The starting design is a nanobody directed at a bacterial RNA methyltransferase, and it sits against the target mainly through CDR2 and CDR3.

Target sequence: MAYDKKIAEQIREVLPPTTHIEERKMFGGIAFLLDGKMSVGVLNDVLVARVAPEDAEKLLSTKGVRPMDFTGRPMKGFLYVEQEAISTKAALKKWVDRSLSYTKSLPQKKKKR

Starting nanobody: QVQLAETGGGLVQPGGARTLSCAASESISSINIMGWYRQAPGKPRELVAEIAIRGQTYYGDSLKGRFTISRDNAANTVNLQMNNLAPEDTALYYCNALRIRDGYWYDYWGQGTQVTVSS

The predicted pose of the binder on its target:
């Protein structure tokens, strides 16, 4: 079971041209990392979006949006976004931009210890 | 820093079996994902298998069910059982540890152990 490569390509197409994003595959999915910080990803056929935890509750009322529970428990600030909620380039770009903006606001990654 | 040490490599005949072991300098129960990767000469490094802290596994596409990854928390190792080995499995096998803290991702790699399947 692999990630939907079409969604991953759509993410690449809407990324800001000057933003440096690292891609990291994991468990058949792919993560897009801003300076080592998870921002968006694709697992199977859904978008994984990292948002501010305080915004997550509001966003969960959106059709096609569910809490991410990869470990069997909800992860704060991580959402699954179904294809119906990202069916247009504009909708996808809005989700990607939201996640990038939040991720940029987070502290710089500490050196490995 | 998480330090990883692979053991178990060596020369093996086609059809043979071998178990690789990866010892970690920190408790593997504190590491989100551990995995095995391999790289043959002139080829990109590829995923062999991953195991998450709660035991979920994922395998690379080319293995045809011949490999099994497992955690041994008592020994603090992550092991790769390889069965029915063939010359195409000849590669340098690397252990990987992925620590995720508050959405920050840290990768650690071992030096690798060579597995050579005689042709």
């Amino acid at each position: 079971m692999a990630y939907d490569k079409k969604i991953a390509e759509q993410i690449r197409e809407v990324l800001p041209p000057t933003t440096h994003i690292e891609e990291r595959k994991m468990f058949g999915g792919i993560a897009f990392l801003l300076d080592g910080k998870m921002s968006v990803g694709v697992l199977n056929d859904v978008l994984v979006a990292r948002v501010a935890p305080e915004d997550a509750e509001k966003l969960l009322s959106t059709k096609g949006v569910r809490p991410m529970d990869f470990t069997g428990r909800p992860m704060k600030g991580f959402l699954y976004v179904e294809q119906e909620a990202i069916s247009t380039k504009a909708a996808l770009k809005k989700w990607v931009d939201r996640s990038l903006s939040y991720t940029k606001s987070l502290p710089q990654k500490k050196k490995k210890r | 820093q998480v330090q990883l040490a692979e053991t178990g490599g060596g020369l093996v005949q086609p059809g043979g079996a071998r178990t690789l072991s990866c010892a970690a300098s920190e408790s593997i129960s504190s590491i989100n994902i551990m995995g095995w990767y391999r790289q043959a000469p002139g080829k990109p490094r590829e995923l062999v298998a991953e195991i998450a802290i709660r035991g979920q596994t994922y395998y690379g596409d080319s293995l045809k069910g011949r490999f099994t990854i497992s955690r041994d928390n008592a020994a603090n190792t992550v092991n790769l059982q390889m069965n029915n080995l063939a010359p195409e499995d000849t590669a340098l096998y690397y252990c990987n540890a992925l620590r995720i803290r508050d959405g920050y991702w840290y990768d650690y790699w071992g030096q690798g152990t060579q597995v050579t399947v005689s042709s």

Numbering runs sequentially along each chain, without an antibody scheme. All structures are computed, and each swap's effect is inferred from them rather than measured.

The binder's Ile33, Glu50, Ala52 and Tyr58 gather around the target's loop residue Phe27. In CDR3, Trp105 lies across the target's strand residues Arg24, Met26, Ala31, Leu33 and Met38, while Tyr104, Tyr106 and Tyr108 meet its basic C-terminal tail. Each design is made from the best so far, the incumbent, and compared with it.

## Two glutamines and an isoleucine

What comes of Ile51→Gln/Asn96→Gln/Tyr104→Ile? The design ranks far worse. Asn96 had hydrogen-bonded to target Arg24, and Tyr104 to the backbone of target Pro107. A longer amide and a missing hydroxyl could disturb those bonds, but no reliable pose emerges to confirm it.

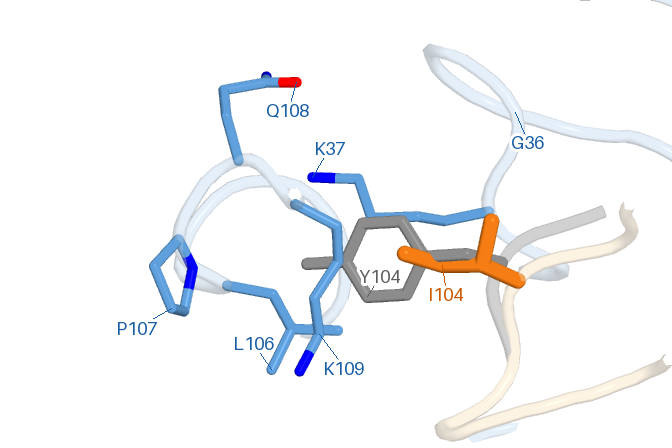
Tyr104→Ile near target Gly36, Lys37 and Lys109, with the old side chain gray, the new one orange and target residues blue. Throughout, dashed lines are the polar contacts of just the one model drawn; only those that persist from model to model count as bonds in the text.

## Moving tyrosines in CDR3

How does Asp102→Tyr/Tyr104→Ile/Tyr106→Asp fare? It underperforms badly in silico, and its placement is uncertain. Both original tyrosines rested against tail lysines, and Asp102's backbone bonded to target Arg50. An added acid near the basic tail is apparently not enough to offset the other changes.

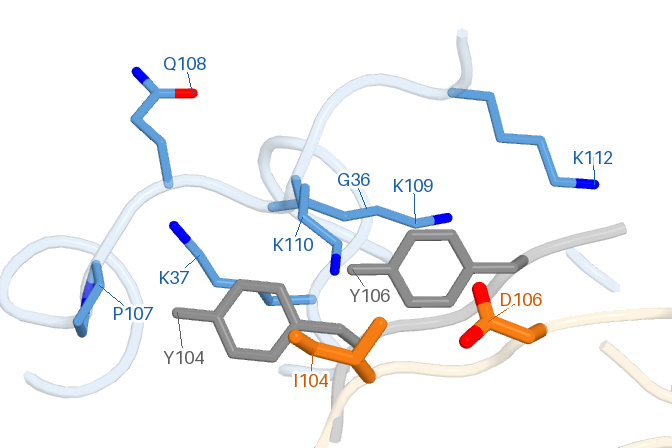
Tyr104→Ile/Tyr106→Asp beside target Lys37, Lys109 and Lys112.

## Three tyrosines by the tail

And Tyr104→Asn/Tyr106→Pro/Tyr108→Phe? This is predicted to diminish binding sharply, leaving no dependable pose. All three residues touched the target's tail, and proline may also constrain the backbone beside the binder's Trp105.

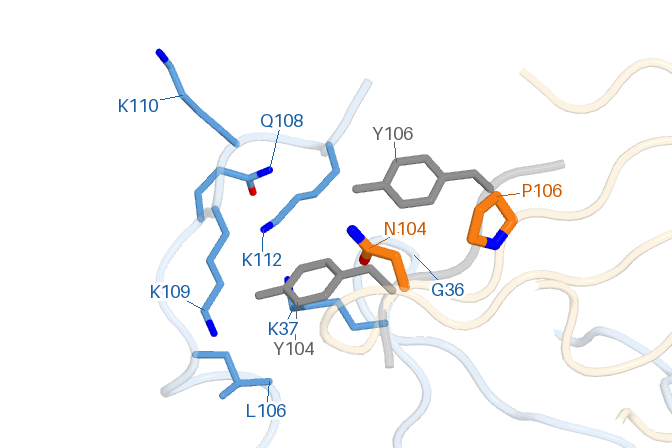
Tyr104→Asn/Tyr106→Pro with target Lys37, Lys109 and Lys112.

## Changing the charges

What does Ala52→Gly/Arg54→Tyr/Gly103→Asp do? It ranks better and becomes the incumbent. Arg54 sat near the like charge of target Arg73, whereas Tyr54 leans against that residue and hydrogen-bonds to it. Gly103 had a backbone bond to target Met38; Asp103 instead touches target Lys37 and forms a salt bridge with target Arg50. Gly52 only grazes target Phe27.

A better charge match plausibly outweighs several lost hydrogen bonds, though the swaps share the credit.

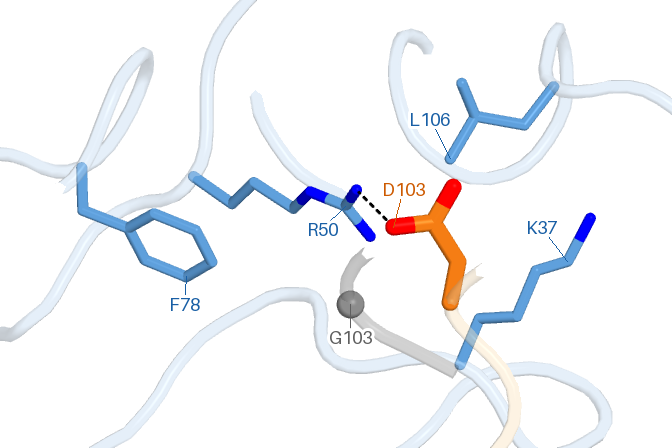
Gly103→Asp near target Lys37 and Arg50.

## Two leucines and a glycine

Where does Ile51→Leu/Asn96→Leu/Tyr104→Gly land? It ranks worse. Leu96 cannot keep the hydrogen bond to target Arg24, and Gly104 gives up most of the contact with target Gly36, Lys37 and Lys109. Neighboring Asp103 loses its salt bridge too, while position 51 stays marginal to the interface.

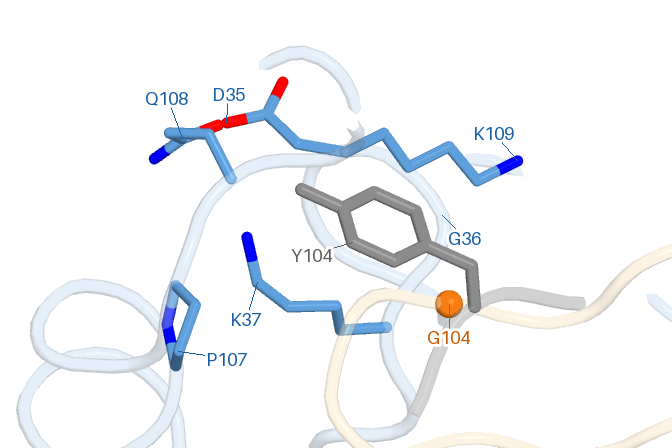
Tyr104→Gly with target Gly36, Lys37 and Lys109.

## Histidine, serine and arginine

What about Tyr54→His/Thr57→Ser/Tyr104→Arg? It ranks about level, so the incumbent stays. His54 loses contact with target Arg73, and position 57 remains peripheral. Arg104 bonds to the backbone of target Asp35 but brings positive charge near target Lys37, so gains and costs may cancel.

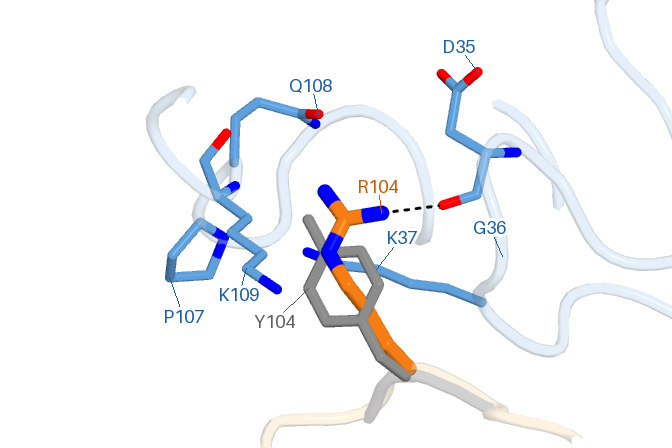
Tyr104→Arg near target Asp35, Lys37 and Lys109.

## A swap in each CDR

How does Ile33→Ala/Tyr54→Phe/Asp103→Gly compare? It ranks far worse, with no trustworthy placement. The swaps trim the side chain against target Met26 and Phe27, remove the hydroxyl from the ring beside target Arg73, and delete the acid paired with target Arg50. Their costs cannot be separated.

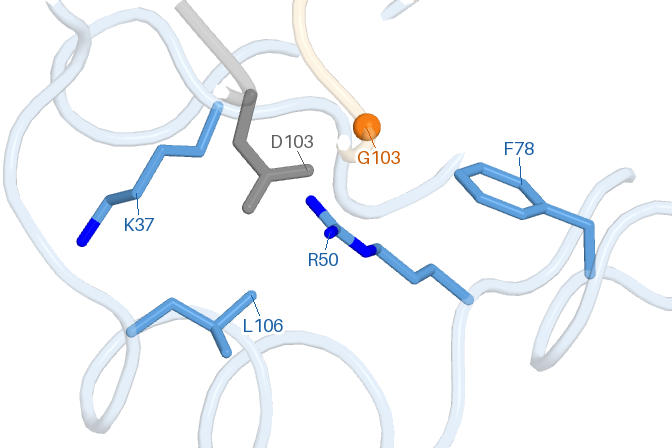
Asp103→Gly beside target Lys37 and Arg50.

## Rearranging the rings of CDR2

What follows from Glu50→Trp/Ile51→Tyr/Tyr58→Leu? Binding is predicted to diminish greatly, and the pose is unresolved. Glu50 had hydrogen-bonded to the backbone of target Phe27, while Tyr58 covered target Phe27 and Gly28. A bulky tryptophan may fit poorly where the glutamate sat.

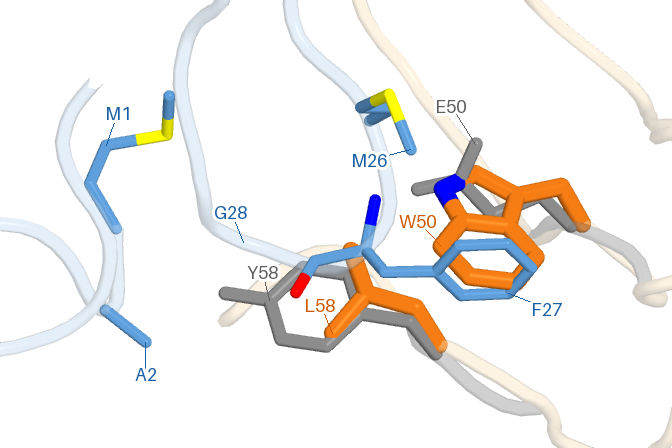
Glu50→Trp/Tyr58→Leu near target Met26, Phe27 and Gly28, with the variant laid onto the earlier design's pose.

## Around the target's Met26 and Phe27

What happens with Ile33→Leu/Gly52→Asp/Leu98→Phe? The design underperforms heavily in silico. Leu33 keeps the old contacts, Asp52 presses on target Phe27, and Phe98 reaches both that ring and target Met26. Yet the pose shifts, and the binder's Glu50 and Gln56 lose their packing against the ring. The added bulk may be crowding the site.

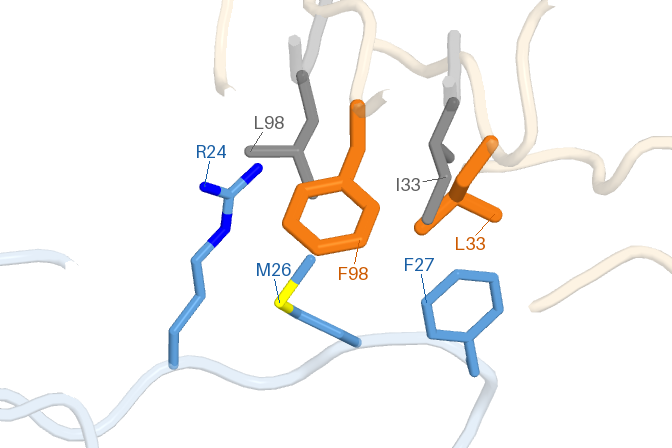
Ile33→Leu/Leu98→Phe with target Arg24, Met26 and Phe27.

## An isomer at position 51

What does Ile51→Leu do alone? It outperforms the incumbent in silico and replaces it. Either residue only brushes target Phe27, and Tyr54 even loses its hydrogen bond to target Arg73, so the contacts do not explain the gain. In hindsight, the other two swaps probably held back the earlier Leu51 design.

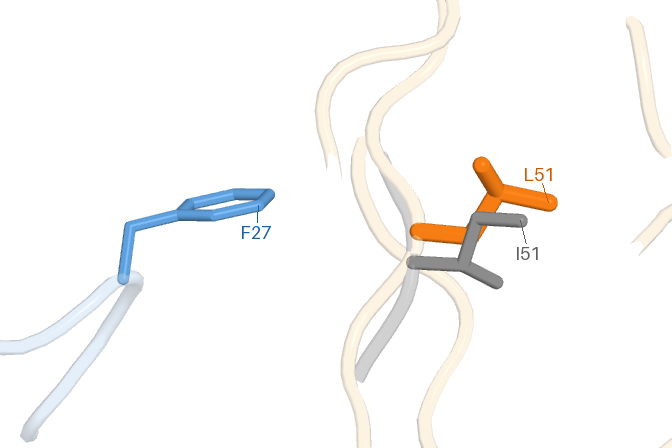
Ile51→Leu near target Phe27.

## Three sites along CDR3

How does Asn96→Tyr/Asp103→Glu/Tyr106→Ser rank? Far worse, and without a credible pose. Glutamate keeps the charge facing target Arg50 but changes its reach. Tyrosine is much larger than the asparagine that bonded to target Arg24, and serine removes a ring that met target Lys111 and Arg113. Any of these could matter.

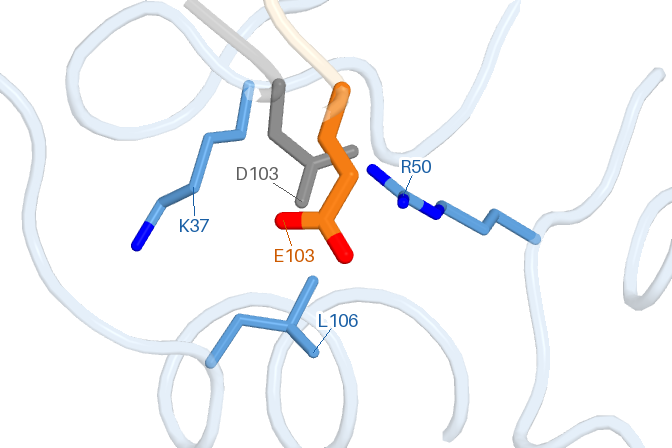
Asp103→Glu beside target Lys37 and Arg50.

## From acid to amide

How much does Glu50→Gln matter? This single swap is predicted to diminish binding severely, and the binder no longer finds a convincing position. Glu50 lay against target Met26 and Phe27 and bonded to the latter's backbone. Glutamine is nearly the same size, which suggests that the carboxylate itself counts, perhaps as a stronger hydrogen-bond acceptor.

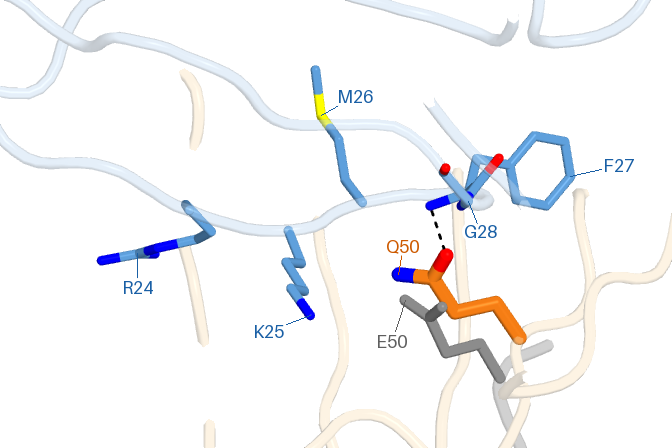
Glu50→Gln with target Met26, Phe27 and Gly28.

## One methyl group

What is the effect of Gly52→Ala? It ranks worse. Alanine contacts target Phe27 more closely than glycine does, but the binder's Ile33 loses touch with target Met26, and Gln56 takes over from Tyr54 at target Thr71. Even a methyl group here seems to disturb the surrounding fit.

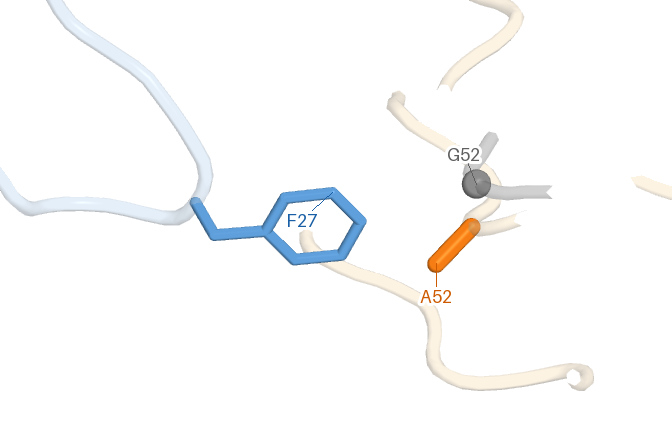
Gly52→Ala next to target Phe27.

## Redistributing bulk

What of Ile33→Tyr/Gly52→Leu/Trp105→Val? It underperforms by a wide margin in silico, and no pose can be trusted. Valine cannot span the largely hydrophobic strand surface that Trp105 covered, and the other swaps add bulk beside target Phe27. Either problem might suffice.

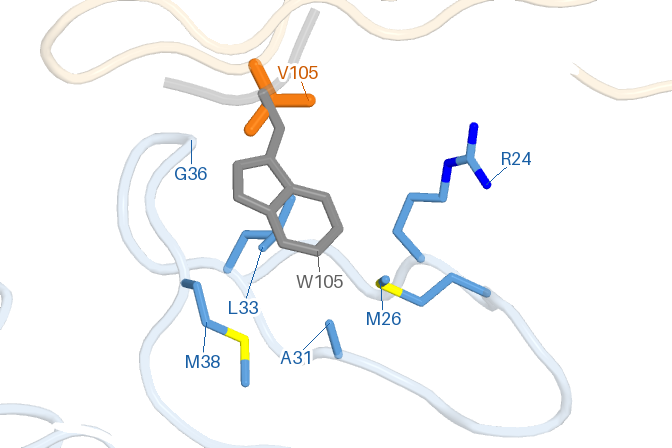
Trp105→Val near target Arg24, Met26, Ala31, Leu33 and Met38, with the variant laid onto the earlier design's pose.

## Arginine by the tail

Does Tyr106→Arg change the picture? Predicted binding is essentially unchanged, and the incumbent stays. Tyrosine's contacts with target Lys111 and Arg113 give way to arginine lying along target Lys112. The tail may be flexible enough to accommodate either long side chain.

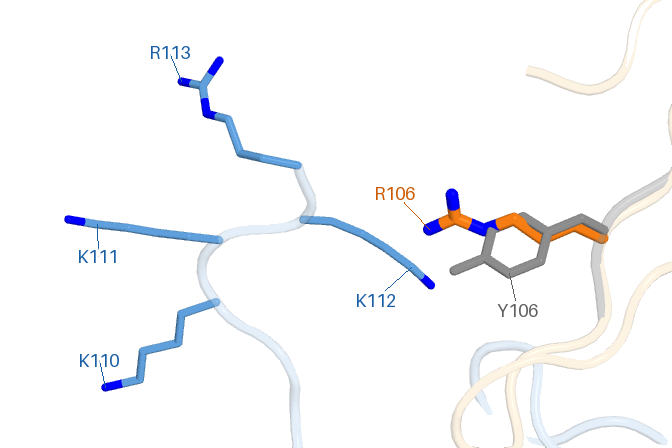
Tyr106→Arg with target Lys111, Lys112 and Arg113.

## A glycine and two threonines

How does Glu50→Gly/Tyr104→Thr/Tyr108→Thr perform? It ranks far worse and docks differently. Gly50 cannot supply the side-chain bond to target Phe27, and neither threonine keeps a lasting target contact. Given the glutamine result, losing Glu50 could be enough by itself.

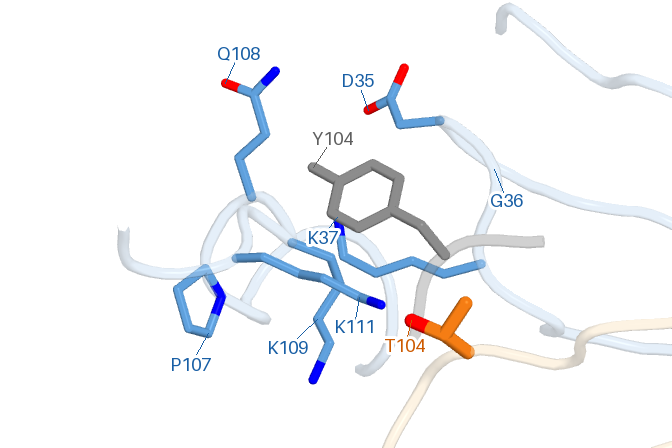
Tyr104→Thr near target Gly36, Lys37 and Lys109.

## The middle of CDR3

What comes of Arg101→Met/Asp103→Gly/Tyr104→Val? It is predicted to diminish binding. Position 101 stays clear of the target, and Val104 still meets target Gly36, Lys37 and Lys109, though without tyrosine's hydrogen bond. Gly103 forfeits the salt bridge to target Arg50, a likely but unisolated cause.

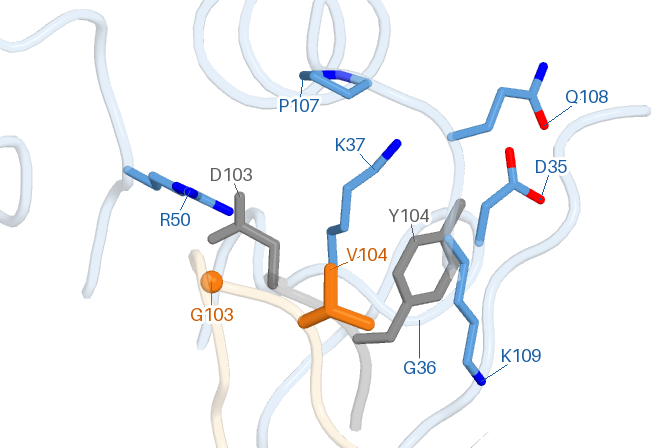
Asp103→Gly/Tyr104→Val with target Gly36, Lys37 and Arg50.

## Two valines and a phenylalanine

And Ile33→Val/Leu51→Phe/Tyr104→Val? This is predicted to boost binding and becomes the incumbent. Val33 keeps target Phe27 but releases target Met26, which the binder's Leu98 now touches. Val104 retains target Gly36 and Lys37 while letting go of the tail, and Phe51 remains peripheral.

The contacts give no clear reason for the gain. Still, valine is tolerated at 104 here, which strengthens the suspicion that losing Asp103 hurt the previous design.

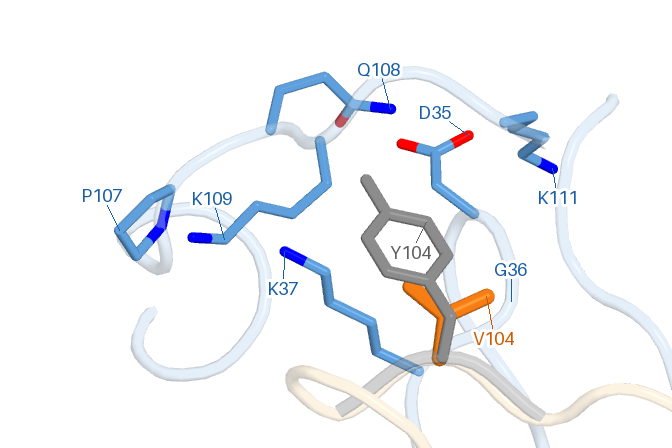
Tyr104→Val near target Gly36, Lys37 and Lys109.

## Aspartate, lysine and histidine

What does Gly52→Asp/Gln56→Lys/Asn96→His bring? It ranks far worse, with its position on the target in doubt. Two charges arrive beside target Phe27, one in the space glycine left open, while histidine replaces the amide bonded to target Arg24. No one swap can be blamed.

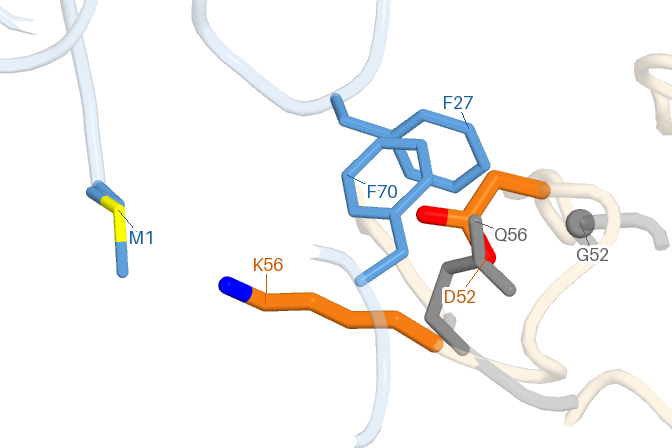
Gly52→Asp/Gln56→Lys near target Met1, Phe27 and Phe70, with the variant laid onto the earlier design's pose.

## What the predictions favor

The best design carries Ile33→Val/Ile51→Phe/Ala52→Gly/Arg54→Tyr/Gly103→Asp/Tyr104→Val. It ranks far better than the start, and its predicted interface is confident.

Final nanobody: QVQLAETGGGLVQPGGARTLSCAASESISSINVMGWYRQAPGKPRELVAEFGIYGQTYYGDSLKGRFTISRDNAANTVNLQMNNLAPEDTALYYCNALRIRDDVWYDYWGQGTQVTVSS

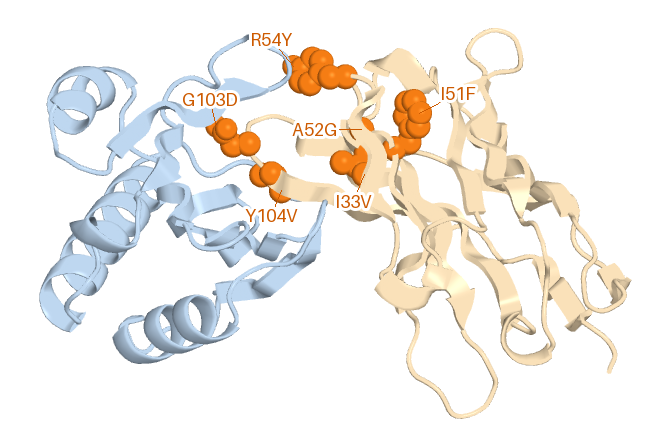
The whole final complex, with the target pale blue, the binder pale orange and side chains that differ from the start as orange spheres.

Around the target's Phe27, the predictions favor Glu50 for the backbone hydrogen bond and Gly52 to leave room, both supported by single swaps. A modest aliphatic residue at binder position 33, along with Gln56 and Tyr58, completes that site. Position 51 does well with leucine or phenylalanine despite little contact, and Tyr54 ends up against target Phe70.

On the target's strands, the favored arrangement has the broad ring of Trp105 over the hydrophobic patch, Asn96 and Asp107 engaging target Arg24, and Asp103 paired with target Arg50. None of these is tested alone, so the case for each is less direct. Nearer the tail there is more freedom, with tyrosine, arginine or valine accepted at 104 and tyrosine or arginine at 106.

The predictions argue against neutralizing Glu50, filling position 52, or making combined swaps that strip away the partners of the target's Arg24 and Arg50.